# Reading a nanobody interface, swap by swap

The target is a putative SpoIIAA family protein from Gammaproteobacteria.

Target sequence: MAEAKAIRMPRRFDYSSSGDFNLAVTNALGESSHIVLDGEVLDYIDSAGIGLLVMAQKRAQSQQAKVSMINLKPAILEILQLANLQKIIDIR

Starting nanobody, numbered sequentially along the chain: QLQLVESGGGLVQAGGSMRLSCAASGTYSGYDMGWHRQAPGKQRELVAKIIGGFTIYDDSVKGRFTISRDNTKNTVYLQMNSLKVEDTAVYYCAALKGGGGTPDYWGQGTQVTVSS

Structure prediction before any mutation:
């Protein structure tokens, strides 16, 4: 099994992150079938950011890969749970 | 054209730390920078890559290695902490313009040897 690739999320994750995030996901999927999004420093996410996460999971799923998230701060975790992302992304 | 020169490698005891530097010259803008390594008898593998505000790490180095960039010096760094014998490899700086795939430019490599 190939090693998972971790993507360290930035402090702020919103629409302005879209180009770089999509490229990071593309690069990680080229190296592994398991992408881990590390939220250790992530302090802000909005609806555009949530949409980017949903699309990343859909991209991963289409290649029989998966996305999981770790180290989420409580405020961020609450936002994601309200959006029901735990139903499609493995949040640890 | 872009030229990449690594420095900072050498011998270090397990548990120690080391900082690699990659100085870039030429047209620097627009490249995603990264570090790869090749251990004896193994294929070259991605260690870390920086894409805008995102960093990607191989899981085996997560939490121990940190990639960073100083755009005022056109230099990319790899800070390596809690080094293990299995981190022994030739480390290569790499640059890729746009998208995924094979890097467009490589440095000559710097040897990192971790002794037990």
């Amino acid at each position: 099994m190939a090693e998972a690739k971790a993507i360290r999320m930035p402090r702020r994750f919103d629409y302005s992150s879209s180009g770089d995030f999509n490229l990071a996901v593309t690069n990680a999927l080229g190296e592994s079938s398991h992408i881990v999004l590390d939220g250790e420093v992530l302090d802000y996410i909005d609806s555009a950011g949530i949409g980017l996460l949903v699309m990343a999971q859909k991209r991963a799923q289409s290649q029989q890969a998966k996305v999981s998230m770790i180290n989420l701060k409580p405020a961020i975790l609450e936002i994601l749970q309200l959006a029901n992302l735990q139903k499609i992304i493995d949040i640890r | 054209q872009l030229q990449l020169v690594e420095s900072g490698g050498g011998l270090v005891q397990a548990g120690g730390s080391m900082r690699l530097s990659c100085a870039a010259s030429g047209t620097y803008s627009g490249y995603d920078m990264g570090w790869h390594r090749q251990a004896p008898g193994k294929q070259r593998e991605l260690v870390a890559k920086i894409i805008g505000g995102f960093t990607i790490y191989d899981d085996s180095v997560k939490g121990r290695f940190t990639i960073s960039r100083d755009n005022t010096k056109n230099t990319v760094y790899l800070q390596m902490n809690s080094l293990k014998v299995e981190d022994t490899a030739v480390y290569y700086c790499a640059a890729l313009k746009g998208g995924g795939g094979t890097p467009d430019y490589w440095g000559q490599g710097t040897q990192v040897t971790v002794s037990s």

Nothing here comes from a binding experiment: every structure and outcome is a prediction.

## CDR2 and the tip of CDR3

The binder's D58 forms a salt bridge with target K5 but also lies near the like-charged E3. What does reversing its charge with D58K do?

Result: Computed binding goes down sharply, and no reliable pose emerges. The attraction to K5 probably matters more than the repulsion from E3.

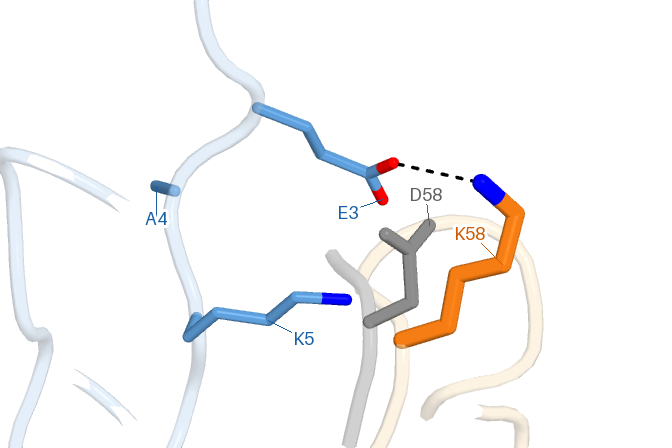
D58K beside target E3, A4 and K5, with the old side chain gray, the new one orange and target residues blue. Here and below, any dashes link polar atoms that lie close in one sampled model; only those that persist from model to model count as bonds in the text.

The binder's G52 only grazes D20 on the target helix. How does G52H fare?

Result: It underperforms badly in silico, with no settled placement. The loop may depend on glycine's small size or backbone freedom.

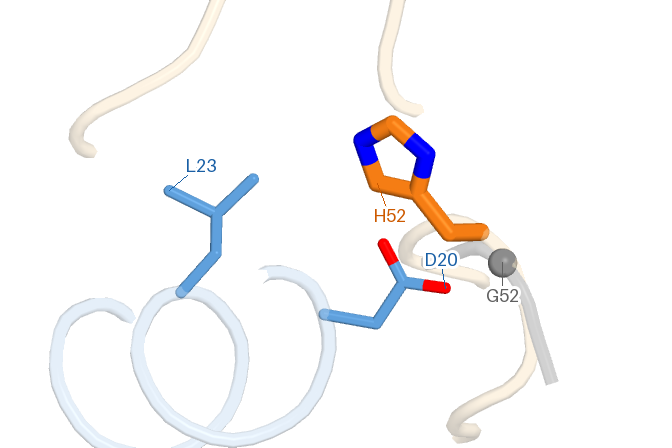
G52H with target D20 and L23.

In CDR3, G101 has no lasting contact with the target. What follows from G101V?

Result: The predicted effect is positive, and this mutant becomes the working design. V101 brushes target T26 and N27. Elsewhere, binder D58 now rests against target K5, and binder K62 gains a salt bridge with target D38. Valine may stiffen the loop and help seat the whole binder.

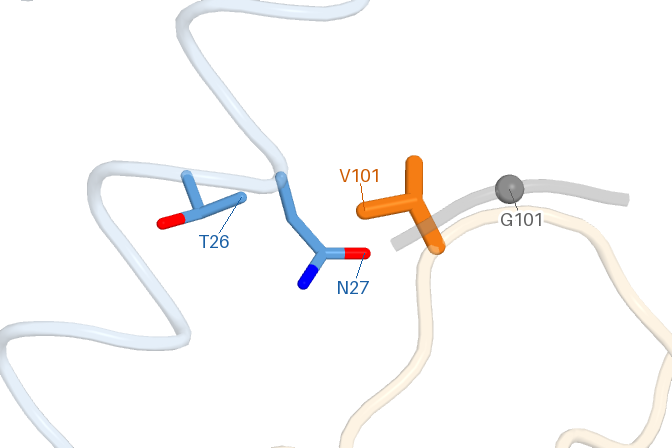
G101V with target T26 and N27.

Back at G52, on the fringe of target D20, what about an acid, G52E?

Result: The mutant is predicted to bind far more weakly and has no dependable pose. Repulsion from D20 may add to the cost of losing glycine.

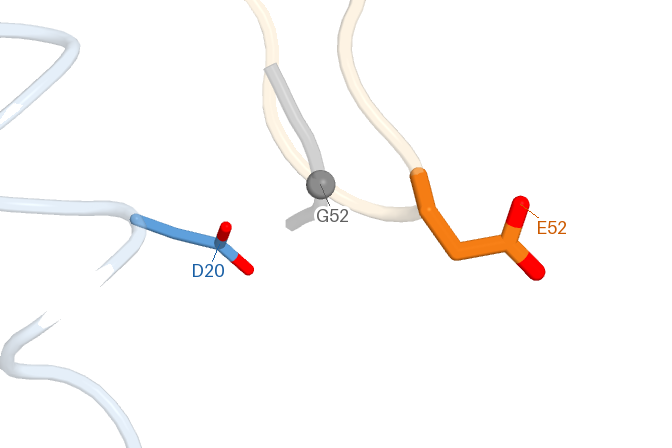
G52E overlaid on the earlier pose, beside target D20.

G52 skims target D20, and CDR3's G99 skims target L23. What happens with G52A+G99R?

Result: The pair is predicted to be very damaging, leaving the docking uncertain. Either lost glycine could alter a loop's shape, and the two effects cannot be separated.

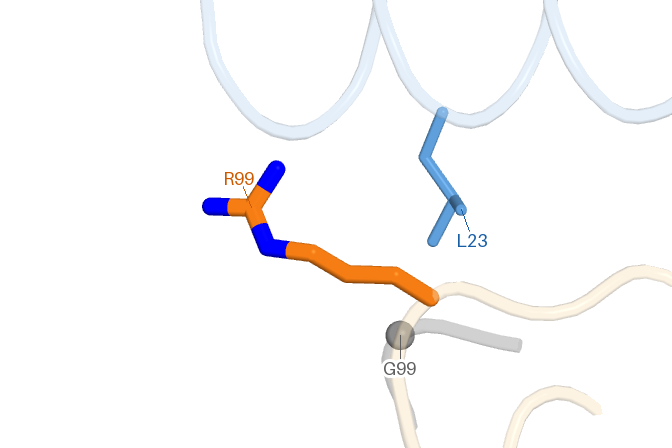
G99R beside target L23.

## CDR2 between the target's strand and helix

The binder's F54 nestles among target I7, M9, P10, F13, S17, D20, F21 and A24. What does F54N do there?

Result: Computed binding falls steeply, and no convincing complex forms. A small polar amide is probably a poor filling for this largely hydrophobic pocket.

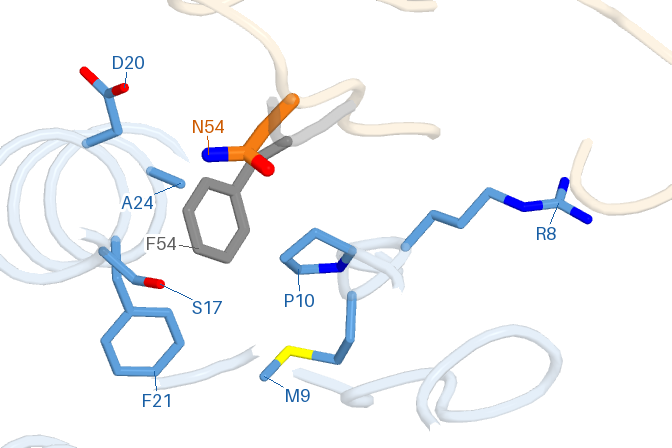
F54N overlaid on the earlier pose, with target residues including M9, P10, F21 and A24.

Next door, T55 makes a backbone-to-backbone hydrogen bond with target R8. How does T55F compare?

Result: It outperforms the working design in silico and is carried forward with G101V. The backbone bond stays, and the new ring lies against R8. Arginine's long chain and flat charged end suit an aromatic partner, which likely explains the gain.

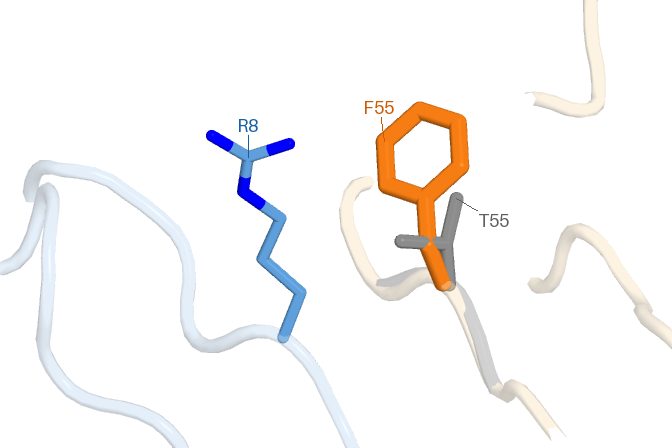
T55F beside target R8.

The binder's I51 sits against D20, L23, A24 and N27 of the target helix, while its G100 just reaches L23 and N27. What comes of I51M+G100M?

Result: The predicted effect is strongly negative, with no trustworthy pose. Flexible methionine may fit the helix less well than branched isoleucine, or a side chain at 100 may disturb CDR3.

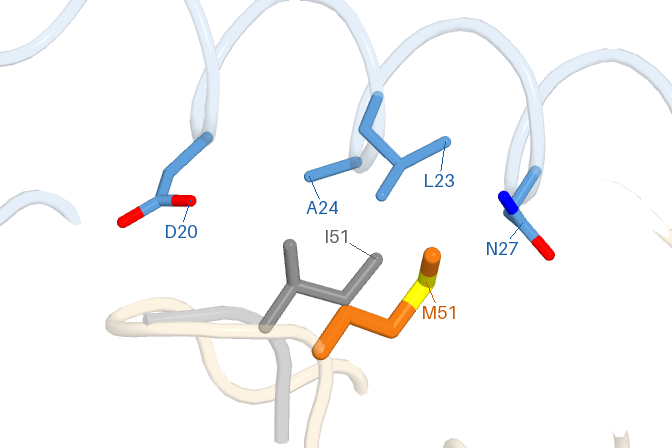
I51M with target D20, L23, A24 and N27.

The binder's Y57 hydrogen-bonds to target A6, backbone to backbone. Does changing the side chain with Y57Q matter?

Result: Computed binding goes down. The bond survives, and binder D59 even loses its close approach to the like-charged target E3, so the contacts do not explain the decline.

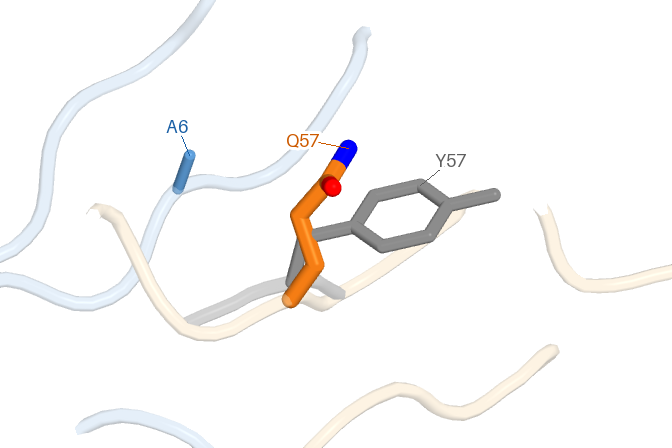
Y57Q beside target A6.

I56 leans on target A24, and G100 lightly meets target L23 and N27. Where does I56F+G100Q leave the binder?

Result: It is predicted to bind much more weakly and cannot be placed with confidence. The ring may be too large for the space by A24, though the glutamine could also be responsible.

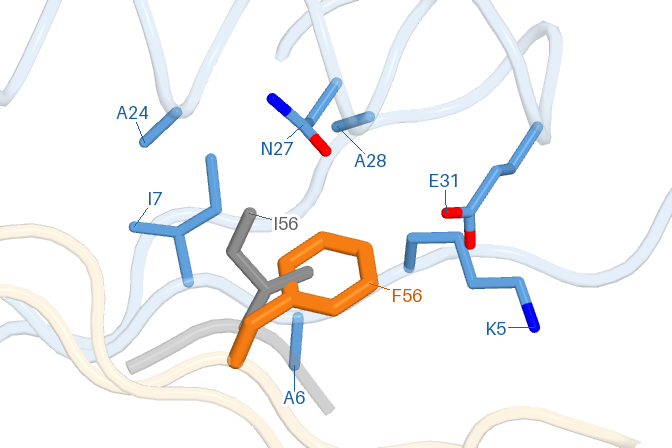
I56F with target residues including I7, A24, N27 and A28.

F54L keeps a hydrophobic side chain in the pocket lined by target I7, M9, F13 and F21. How does leucine compare with phenylalanine?

Result: It underperforms by a wide margin in silico, without a well-defined pose. Hydrophobicity alone seems insufficient, and the pocket probably needs the ring's size and flat shape.

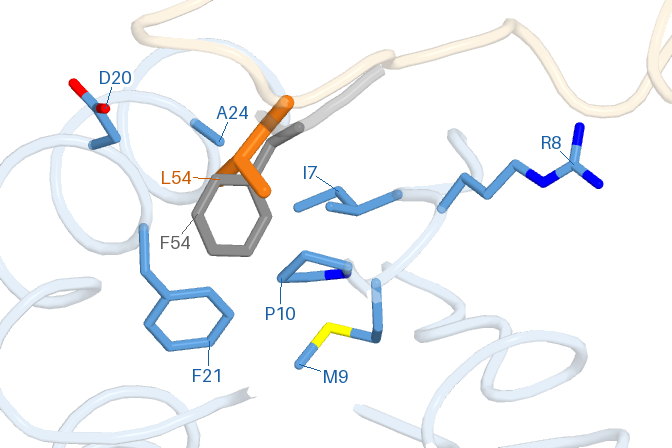
F54L overlaid on the earlier pose, with target residues including I7, M9 and F21.

## The loops facing the helix

In the working design, G52 grazes target D20, and V101 is now modelled resting on target T26. What does G52N+V101Y bring?

Result: The predicted effect is negative. Yet N52 presses against D20 and hydrogen-bonds to it, Y101 covers target T26, N27 and G30, and binder K49 settles against N27. Position 52 can evidently hold a side chain, but the added contacts may come at the price of loop strain.

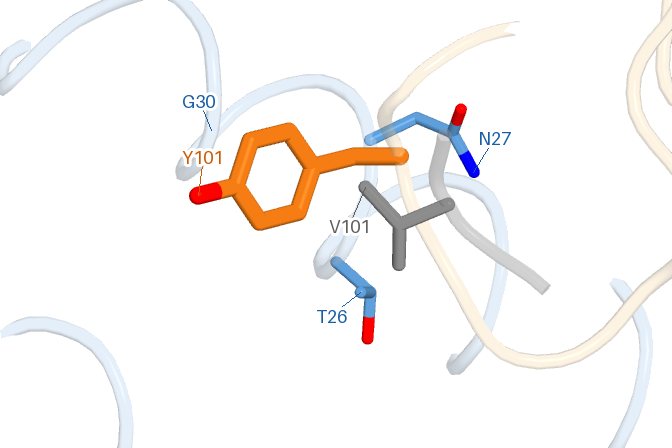
V101Y with target T26, N27 and G30.

Y28 in CDR1 makes no consistent target contact, and L96 in CDR3 scarcely reaches target N27. What would you expect of Y28I+L96T?

Result: Computed binding goes up greatly, and both swaps join the working design. Neither new residue holds a steady contact with the target, although binder K49 now lies against N27. The contacts explain little of so large a gain. One or both swaps may act indirectly, through the shape of the loops.

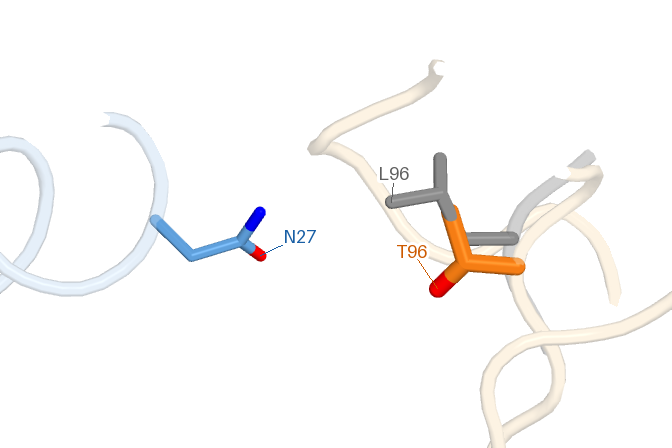
L96T beside target N27.

## The strand pairing and its surroundings

Y57 pairs with the backbone of target A6, while G100 skims target L23 and N27. How does Y57H+G100A fare?

Result: The mutant is predicted to bind more weakly. Both positions keep their contacts, leaving the cause unclear. Together with Y57Q, this hints that tyrosine supports the binder's own structure, but G100A may contribute.

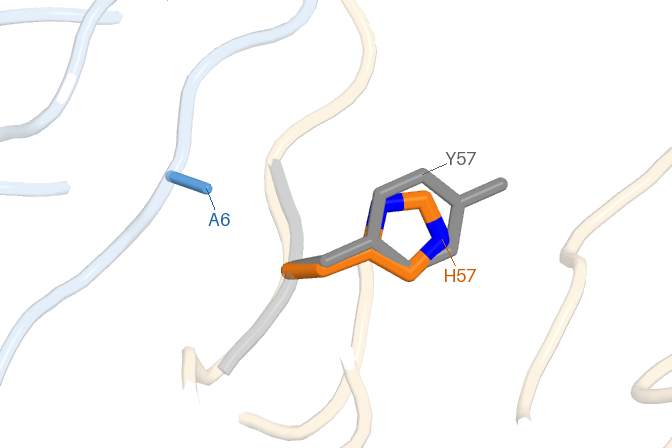
Y57H beside target A6.

G53 lies at the edge of target R8, P10 and D20, and F55 meets R8 with both backbone and ring. What if the ring changes position, through G53F+F55T?

Result: The pair is predicted to be tolerated, with about the same binding, and the working design stands. F53 only brushes the same neighbours, T55 keeps just the backbone bond, and F54 loses contact with target A24. Since T55F helped alone, G53F may be offsetting its reversal.

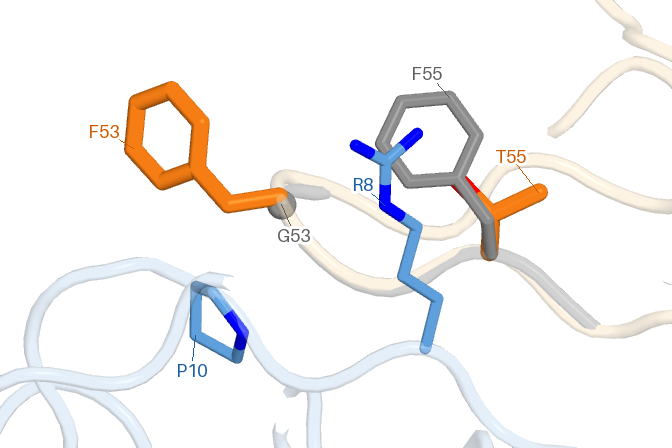
G53F+F55T with target R8 and P10.

D32 in CDR1 makes only glancing contact with target L23. What does removing its side chain with D32G do?

Result: The swap is predicted to be damaging. G32 has no lasting target contact, while V101 gains one with target T26. So small a change in contacts is a poor explanation, and glycine may instead loosen CDR1.

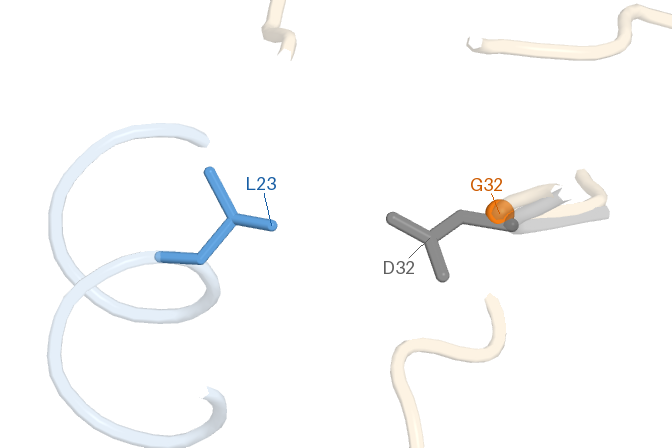
D32G beside target L23.

F55 lies along target R8 and bonds to its backbone, while G100 grazes target L23 and N27. What follows from F55N+G100F?

Result: Computed binding drops a long way. The binder shifts position, neither new residue keeps a steady contact, and F54 loses touch with target M9 and A24. Either swap, or both, may be pulling CDR2 out of its seat.

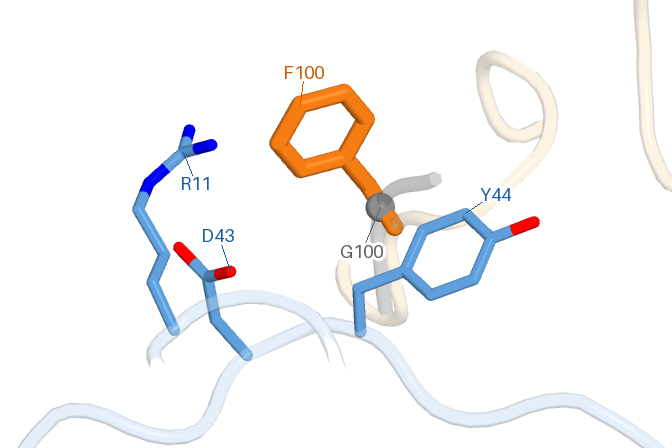
G100F with target R11, D43 and Y44, the old binder overlaid on the new pose.

The pocket around F54 includes polar target S17 and D20 alongside hydrophobic I7, M9 and F21. How does it receive F54E?

Result: The predicted effect is severely negative, and no credible pose remains. As with asparagine and leucine, losing the ring is the likely cause, perhaps compounded by burying a negative charge near D20.

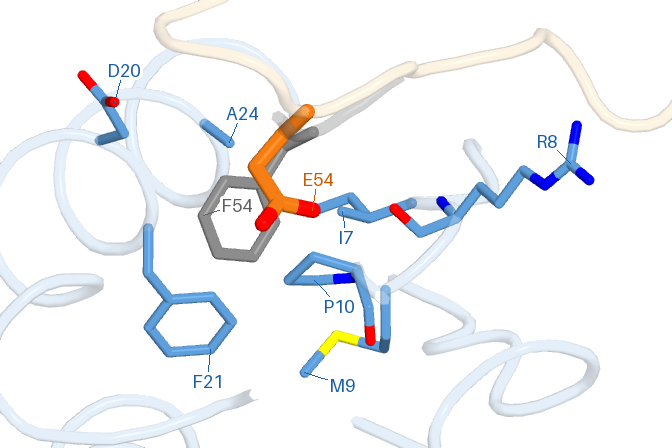
F54E overlaid on the earlier pose, with target residues including M9, D20 and F21.

## The interface as a whole

The best design carries Y28I+T55F+L96T+G101V. It has a confidently modelled interface and is predicted to bind far more tightly than the start.

Final sequence: QLQLVESGGGLVQAGGSMRLSCAASGTISGYDMGWHRQAPGKQRELVAKIIGGFFIYDDSVKGRFTISRDNTKNTVYLQMNSLKVEDTAVYYCAATKGGGVTPDYWGQGTQVTVSS

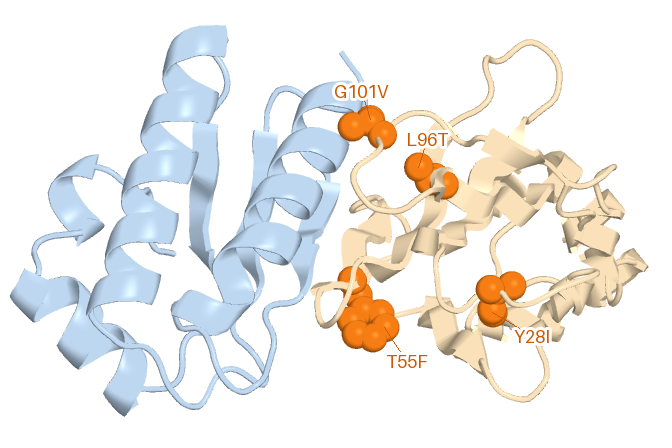
The final complex, with the target pale blue, the binder pale orange and side chains that differ from the start as orange spheres.

What does this target want from a binder? The predictions favor an interface carried by CDR2, with phenylalanine at 54 filling the pocket between strand and helix, and the branched hydrophobic I51 and I56 against the helix. The backbones of binder residues 55, 57 and 59 pair with target R8, A6 and A4. Side chains matter along this stretch too, with phenylalanine preferred at 55 and tyrosine at 57.

Around that core, the predictions favor an acid at 58 to meet target K5. In the best model, binder K62 pairs with target D38, binder L46 rests on target E31, and binder K49 and V101 both meet target N27. Valine is preferred to glycine at 101, and D32 and the combination of I28 with T96 are favored despite little direct contact.

The predictions argue against a positive charge at 58 or a non-aromatic residue at 54. They also favor keeping glycine at 52 and, less certainly, at 99 and 100, which, like I51 and I56, change only in paired swaps. Extra contacts alone are no assurance of tighter predicted binding.